Substitutions in a minibinder against a Naegleria carboxymuconolactone decarboxylase-like protein

The target is a carboxymuconolactone decarboxylase-like domain-containing protein from Naegleria.

Target sequence: MPVSQDLEEKVKSMFGFVPNSLAEMCKDPFTIQVYLQGINLKKEHATLTFIQRHIVEYITSSLNGDEYCIQMHAKFLKTKAGFTVDELNEMKYGGLPSATSHPDVIPIIKLVRTVINKKGKLTNEDILQFENMKITRDQMYEVITSIHLKSIQNYVNNLSNPLLDERFADNSSQIQTQSSSSQQRK

Starting binder sequence: NELEEKMKKALEKAKNSKDKFEIWDIAMDVGEDLFYGGKKAGYTSDEIQKMFSAFIKVIDKILEKQ

All structures and binding outcomes here are computed predictions, not measurements.

The first trial makes p.Met28Tyr in the binder, and predicted affinity falls sharply. Met28, on the second helix, rests against the target's Phe168. With tyrosine there is no reliable model of the complex, so the contacts cannot tell us why. The starting design remains the parent, the best design so far.

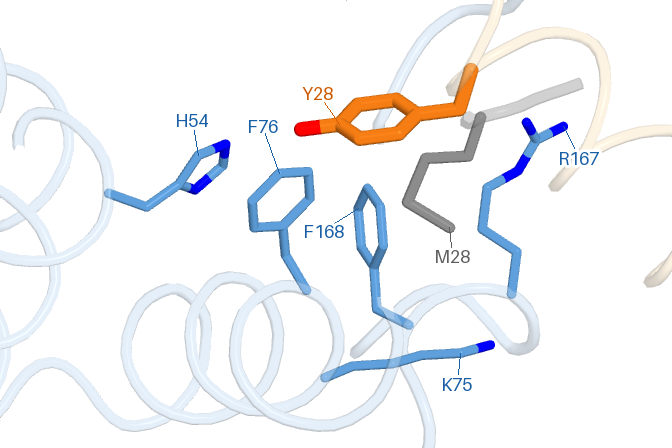
Close-up of p.Met28Tyr near target His54, Phe76 and Phe168, with the old side chain gray, the new one orange and target residues blue. Only one of the repeated predictions is pictured each time, with dashes for its possible hydrogen bonds; some don't hold up in repeat predictions, and the text doesn't count them.

With p.Tyr36Asp, the binder is predicted to bind far worse. Tyr36, further along the same helix, lies against target Lys43 and Arg53. Aspartate might seem a natural partner for these basic residues, but the variant finds no dependable placement. Probably a broad ring covers their long side chains in a way a short carboxylate cannot.

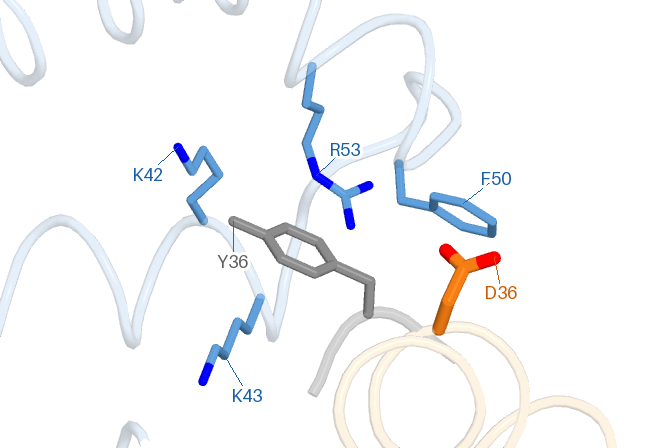
p.Tyr36Asp beside target Lys43, Phe50 and Arg53.

Next comes p.Phe35Leu, which lowers predicted affinity steeply. The binder's Phe35 touches target Met14 and Lys43, and the complex becomes uncertain without it. Leucine is still hydrophobic, so the reach or flat face of the ring may be what matters.

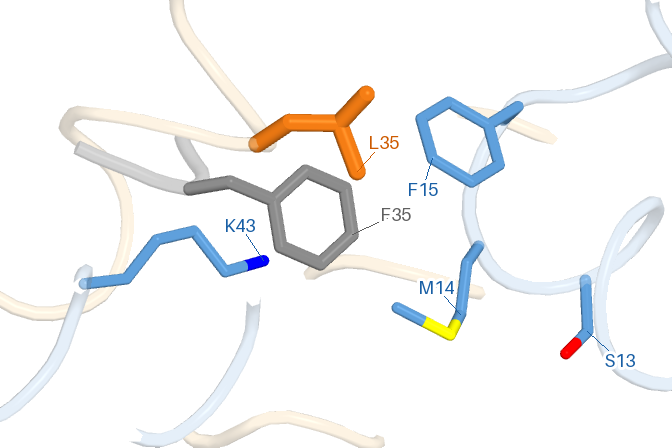
p.Phe35Leu with target Met14 and Lys43.

On the third helix, p.Phe52Arg brings a large fall in predicted affinity. Phe52 covers target Met14, Phe15 and Gly16, where a helix runs into a loop. The arginine variant cannot be placed with confidence, and a flexible, charged side chain is presumably a poor substitute for a ring on this uncharged patch.

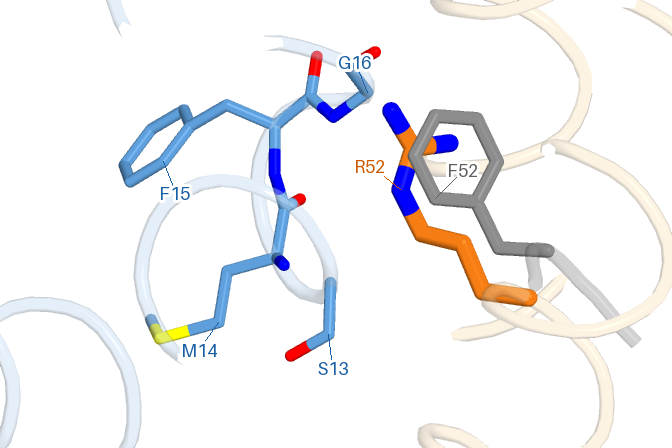
p.Phe52Arg with target Met14, Phe15 and Gly16.

The p.Ile56Leu variant is predicted to bind much worse. One turn beyond Phe52, the binder's Ile56 sits on target Gly16. Leucine only moves the branch point of the side chain, yet no trustworthy complex emerges. A close fit against the exposed glycine backbone may be needed, though this lone contact hardly explains so large an effect.

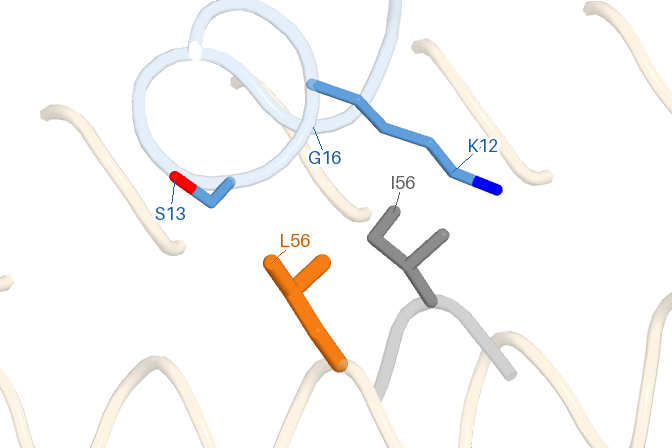
p.Ile56Leu near target Lys12, Ser13 and Gly16.

A trial combining p.Trp24Met and p.Phe52Ile sends predicted affinity far below the parent's. The binder's Trp24 lies along target Glu166 and Arg167, while Phe52 covers the patch around Phe15. Both rings give way to smaller side chains, and the binding mode is left unresolved. Lost packing is a plausible cause, but the blame cannot be divided.

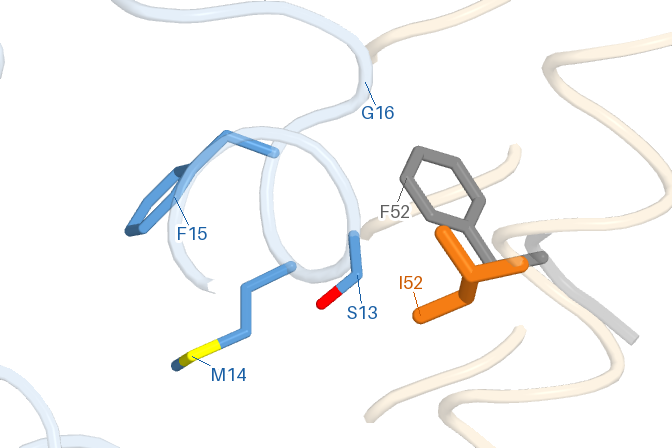
p.Phe52Ile, laid onto the parent's pose, with target Met14, Phe15 and Gly16.

For p.Asp60Trp, predicted affinity drops heavily. Asp60, on the binder's third helix, forms a salt bridge with target Lys12. Tryptophan removes the charge and adds considerable bulk. Either could be responsible, since the variant gives no credible arrangement to inspect.

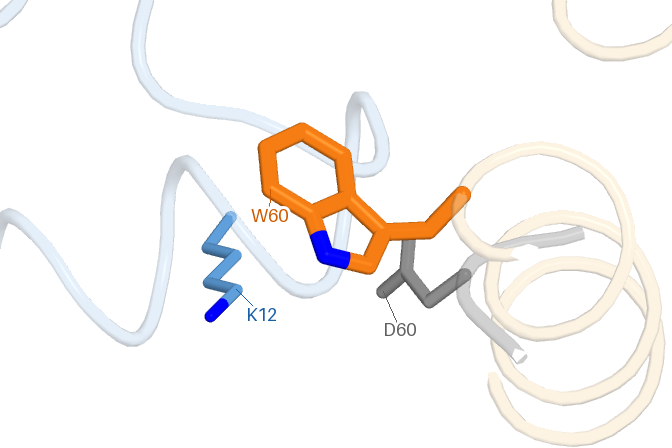
p.Asp60Trp and target Lys12.

With p.Phe52Asn, the binder is predicted to bind worse, though the decline is less severe than with arginine. Again the model is unreliable. A small polar amide probably cannot replace the cover that the ring gives target Met14, Phe15 and Gly16. The parent is still the starting design.

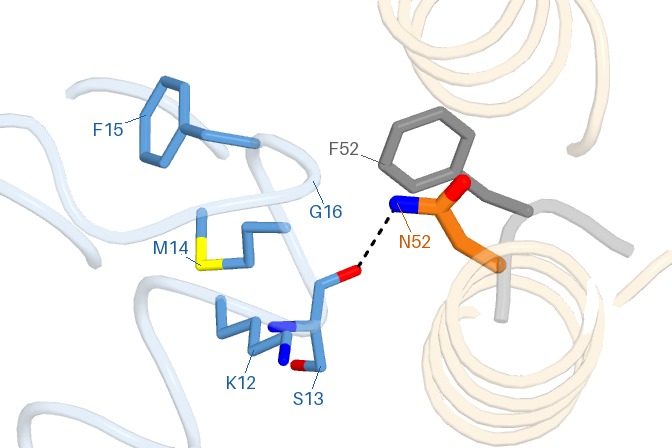
p.Phe52Asn with target Met14, Phe15 and Gly16.

The next trial makes p.Phe21His, and predicted affinity rises. Phe21, early in the binder's second helix, leans on target Glu166, and histidine does the same. The contacts therefore do not explain the gain, although a polar ring able to donate hydrogen bonds may be a better neighbour for a carboxylate. This variant becomes the parent.

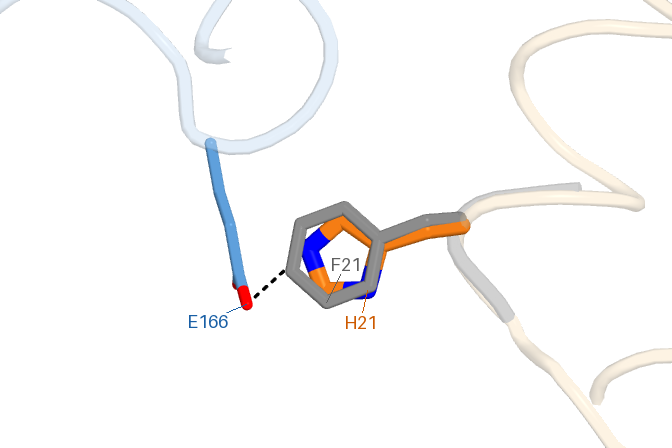
p.Phe21His beside target Glu166.

On this parent, p.Met28Tyr is tried again, and the variant is predicted to bind better. Where methionine touched target Phe168, tyrosine nestles against Phe50, Phe76 and Lys80 and hydrogen bonds to His54. The binder's Asp25 also switches its salt bridge from target Lys75 to Lys80. A ring with a polar tip seems well matched to this partly aromatic, partly polar site, but only in context. The same substitution was heavily penalised in the first trial, and the backgrounds differ only by His21, a dependence the contacts leave unexplained. Tyr28 is carried forward.

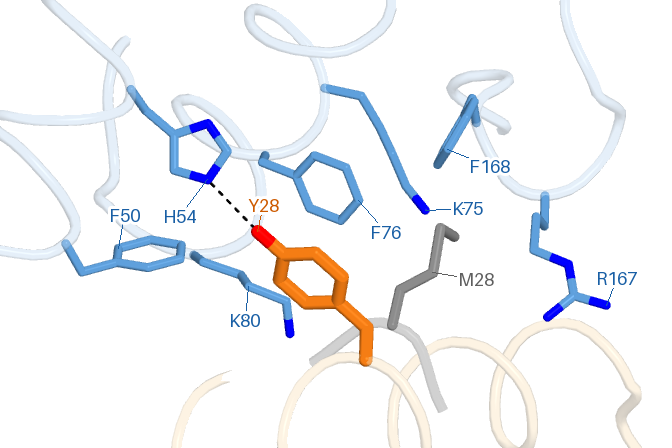
p.Met28Tyr among target Phe50, His54, Phe76, Lys80 and Phe168.

Changing that residue again, p.Tyr28Lys makes predicted affinity fall a long way, and the complex is no longer well defined. Lysine has no ring to offer target Phe50 and Phe76, and it would bring positive charge close to Lys80, which together could account for the loss. The parent keeps its tyrosine.

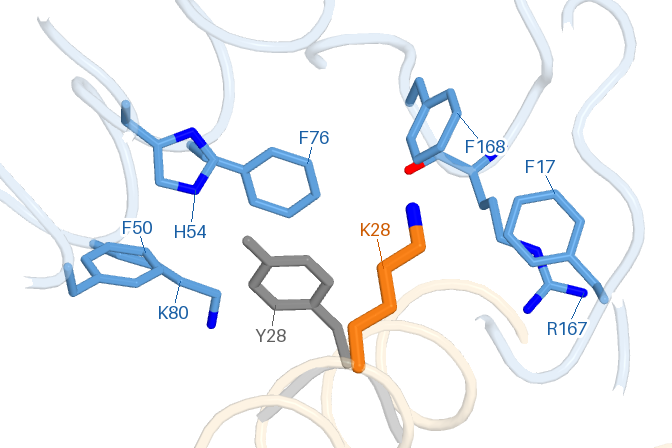
p.Tyr28Lys, overlaid on the parent's pose, with target Phe50, His54, Phe76 and Lys80.

Repeated on the current parent, p.Phe52Arg is predicted to bind far worse. This time there is a structure to read. The binder's Phe52 lies on target Ser13, Phe15 and Gly16, whereas arginine contacts Met14 and Phe15 and hydrogen bonds to the Met14 backbone. Elsewhere in the binder, Phe35 loses target Met14, Gln49 loses its hydrogen bond to the target Ser13 backbone, and Glu32 trades a salt bridge with target Arg53 for one with Lys43. The new hydrogen bond apparently does not repay the lost ring and the disturbance around it.

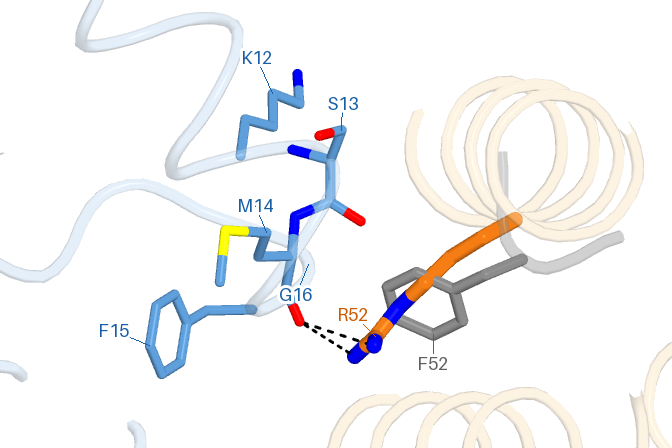
p.Phe52Arg with target Ser13, Met14, Phe15 and Gly16.

Together, p.Ser45Lys and p.Phe52Val cause a steep decline in predicted affinity, with no convincing complex. Ser45, at the start of the binder's third helix, hydrogen bonds to target Glu44. Lysine could in principle pair with that acid, while valine is probably too short to span target Ser13, Phe15 and Gly16. The result fits the other replacements of Phe52, but neither substitution is isolated here.

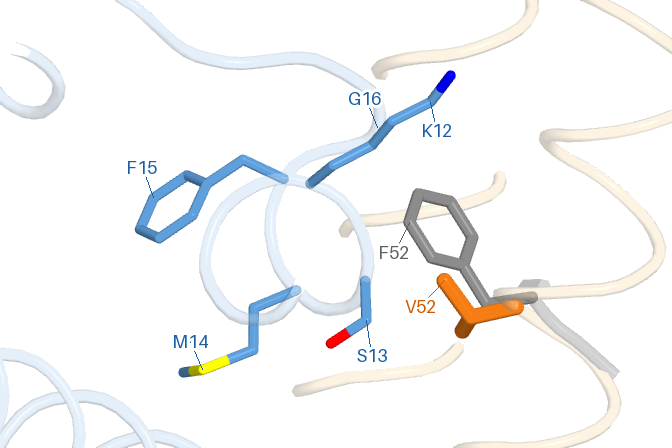
p.Phe52Val, superimposed on the parent's pose, with target Ser13, Phe15 and Gly16.

The p.Asp25Glu variant is predicted to bind much worse than the parent. The binder's Asp25 pairs with target Lys80, and glutamate keeps the charge while adding a methylene. That may misplace the carboxylate beside a lysine that also touches the binder's Tyr28, but the model is too uncertain to confirm it.

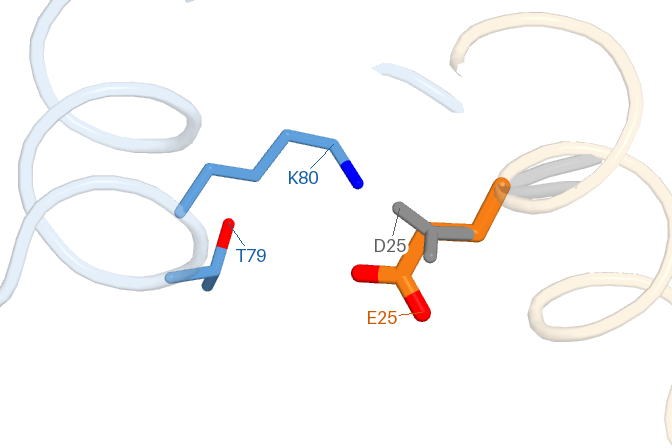
p.Asp25Glu, set on the parent's pose, near target Thr79 and Lys80.

With p.Gly31Asn and p.Ser53Thr together, predicted affinity rises. Neither Gly31 on the second helix nor Ser53 on the third has a persistent contact with the target. Asn31 now hydrogen bonds to the backbone of target Met14, while Thr53 still makes no lasting contact, and the binder's Phe35 comes away from Met14. The new bond is an attractive explanation, but an indirect contribution from threonine cannot be excluded. Both substitutions pass into the parent.

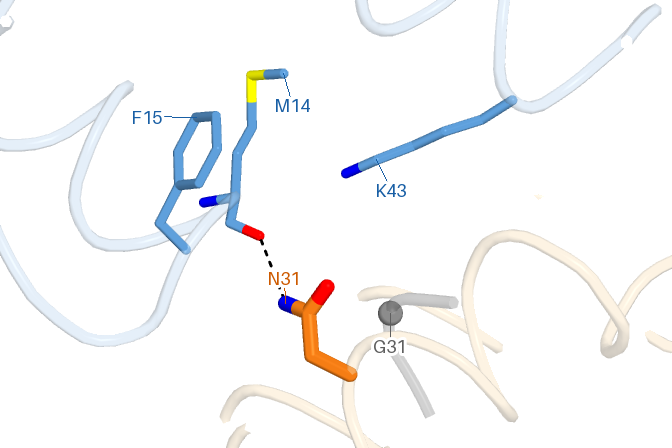
p.Gly31Asn with target Met14, Phe15 and Lys43.

After p.Lys18Asn, predicted affinity is essentially unchanged. This position lies in a binder loop, and neither lysine nor asparagine engages the target consistently, which probably explains the indifference. The parent retains Lys18.

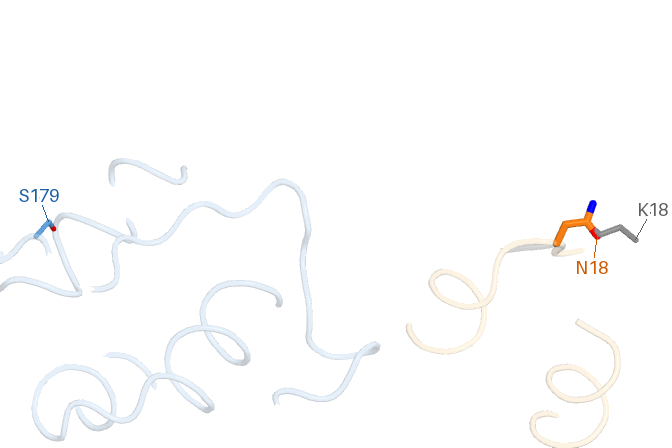
p.Lys18Asn with target Ser179.

The best design overall carries p.Phe21His, p.Met28Tyr, p.Gly31Asn and p.Ser53Thr. It is predicted to bind far better than the starting design, and its interface is modelled with confidence.

Final binder sequence: NELEEKMKKALEKAKNSKDKHEIWDIAYDVNEDLFYGGKKAGYTSDEIQKMFTAFIKVIDKILEKQ

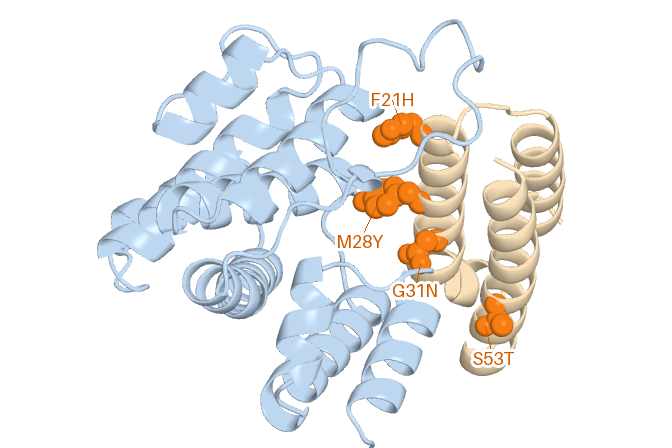
The whole final complex, with the target pale blue, the binder pale orange and side chains that differ from the start as orange spheres.

Against this target, the predictions favor aromatic side chains spread over the binder's second and third helices. Tyr28, in the presence of His21, fits against target Phe50, Phe76 and Lys80 and bonds to His54. Phe35 and Tyr36 cover target Lys43, with Tyr36 also meeting Ala46 and Arg53. Phe52 lies over target Phe15 and Gly16, with the branched Ile56 beside it on Gly16. Trp24 rests on target Glu166 and Arg167, though it was never varied alone.

Around these, the models favor well-placed polar groups. His21 touches target Glu166 and, in the final complex, hydrogen bonds to Asn171, while the amides of Asn31 and Gln49 reach the target backbone at Met14 and Ser13. The binder's acids meet target bases, Asp25 and Asp29 with Lys80, Glu32 with Arg53, and Asp60 with Lys12. Its Lys20 and Lys39 pair with target Glu166 and Glu44. Of these salt bridges, only those at binder positions 25 and 60 were probed by direct substitution.

The predictions argue against charged residues at binder positions 28, 36 and 52, smaller side chains in place of Phe35 or Phe52, and a bulky neutral one at 60. Even leucine at 56 and glutamate at 25 are predicted to be costly, so chemical similarity is no guarantee. Position 28 also shows that a substitution disfavored in one parent can be favored in another.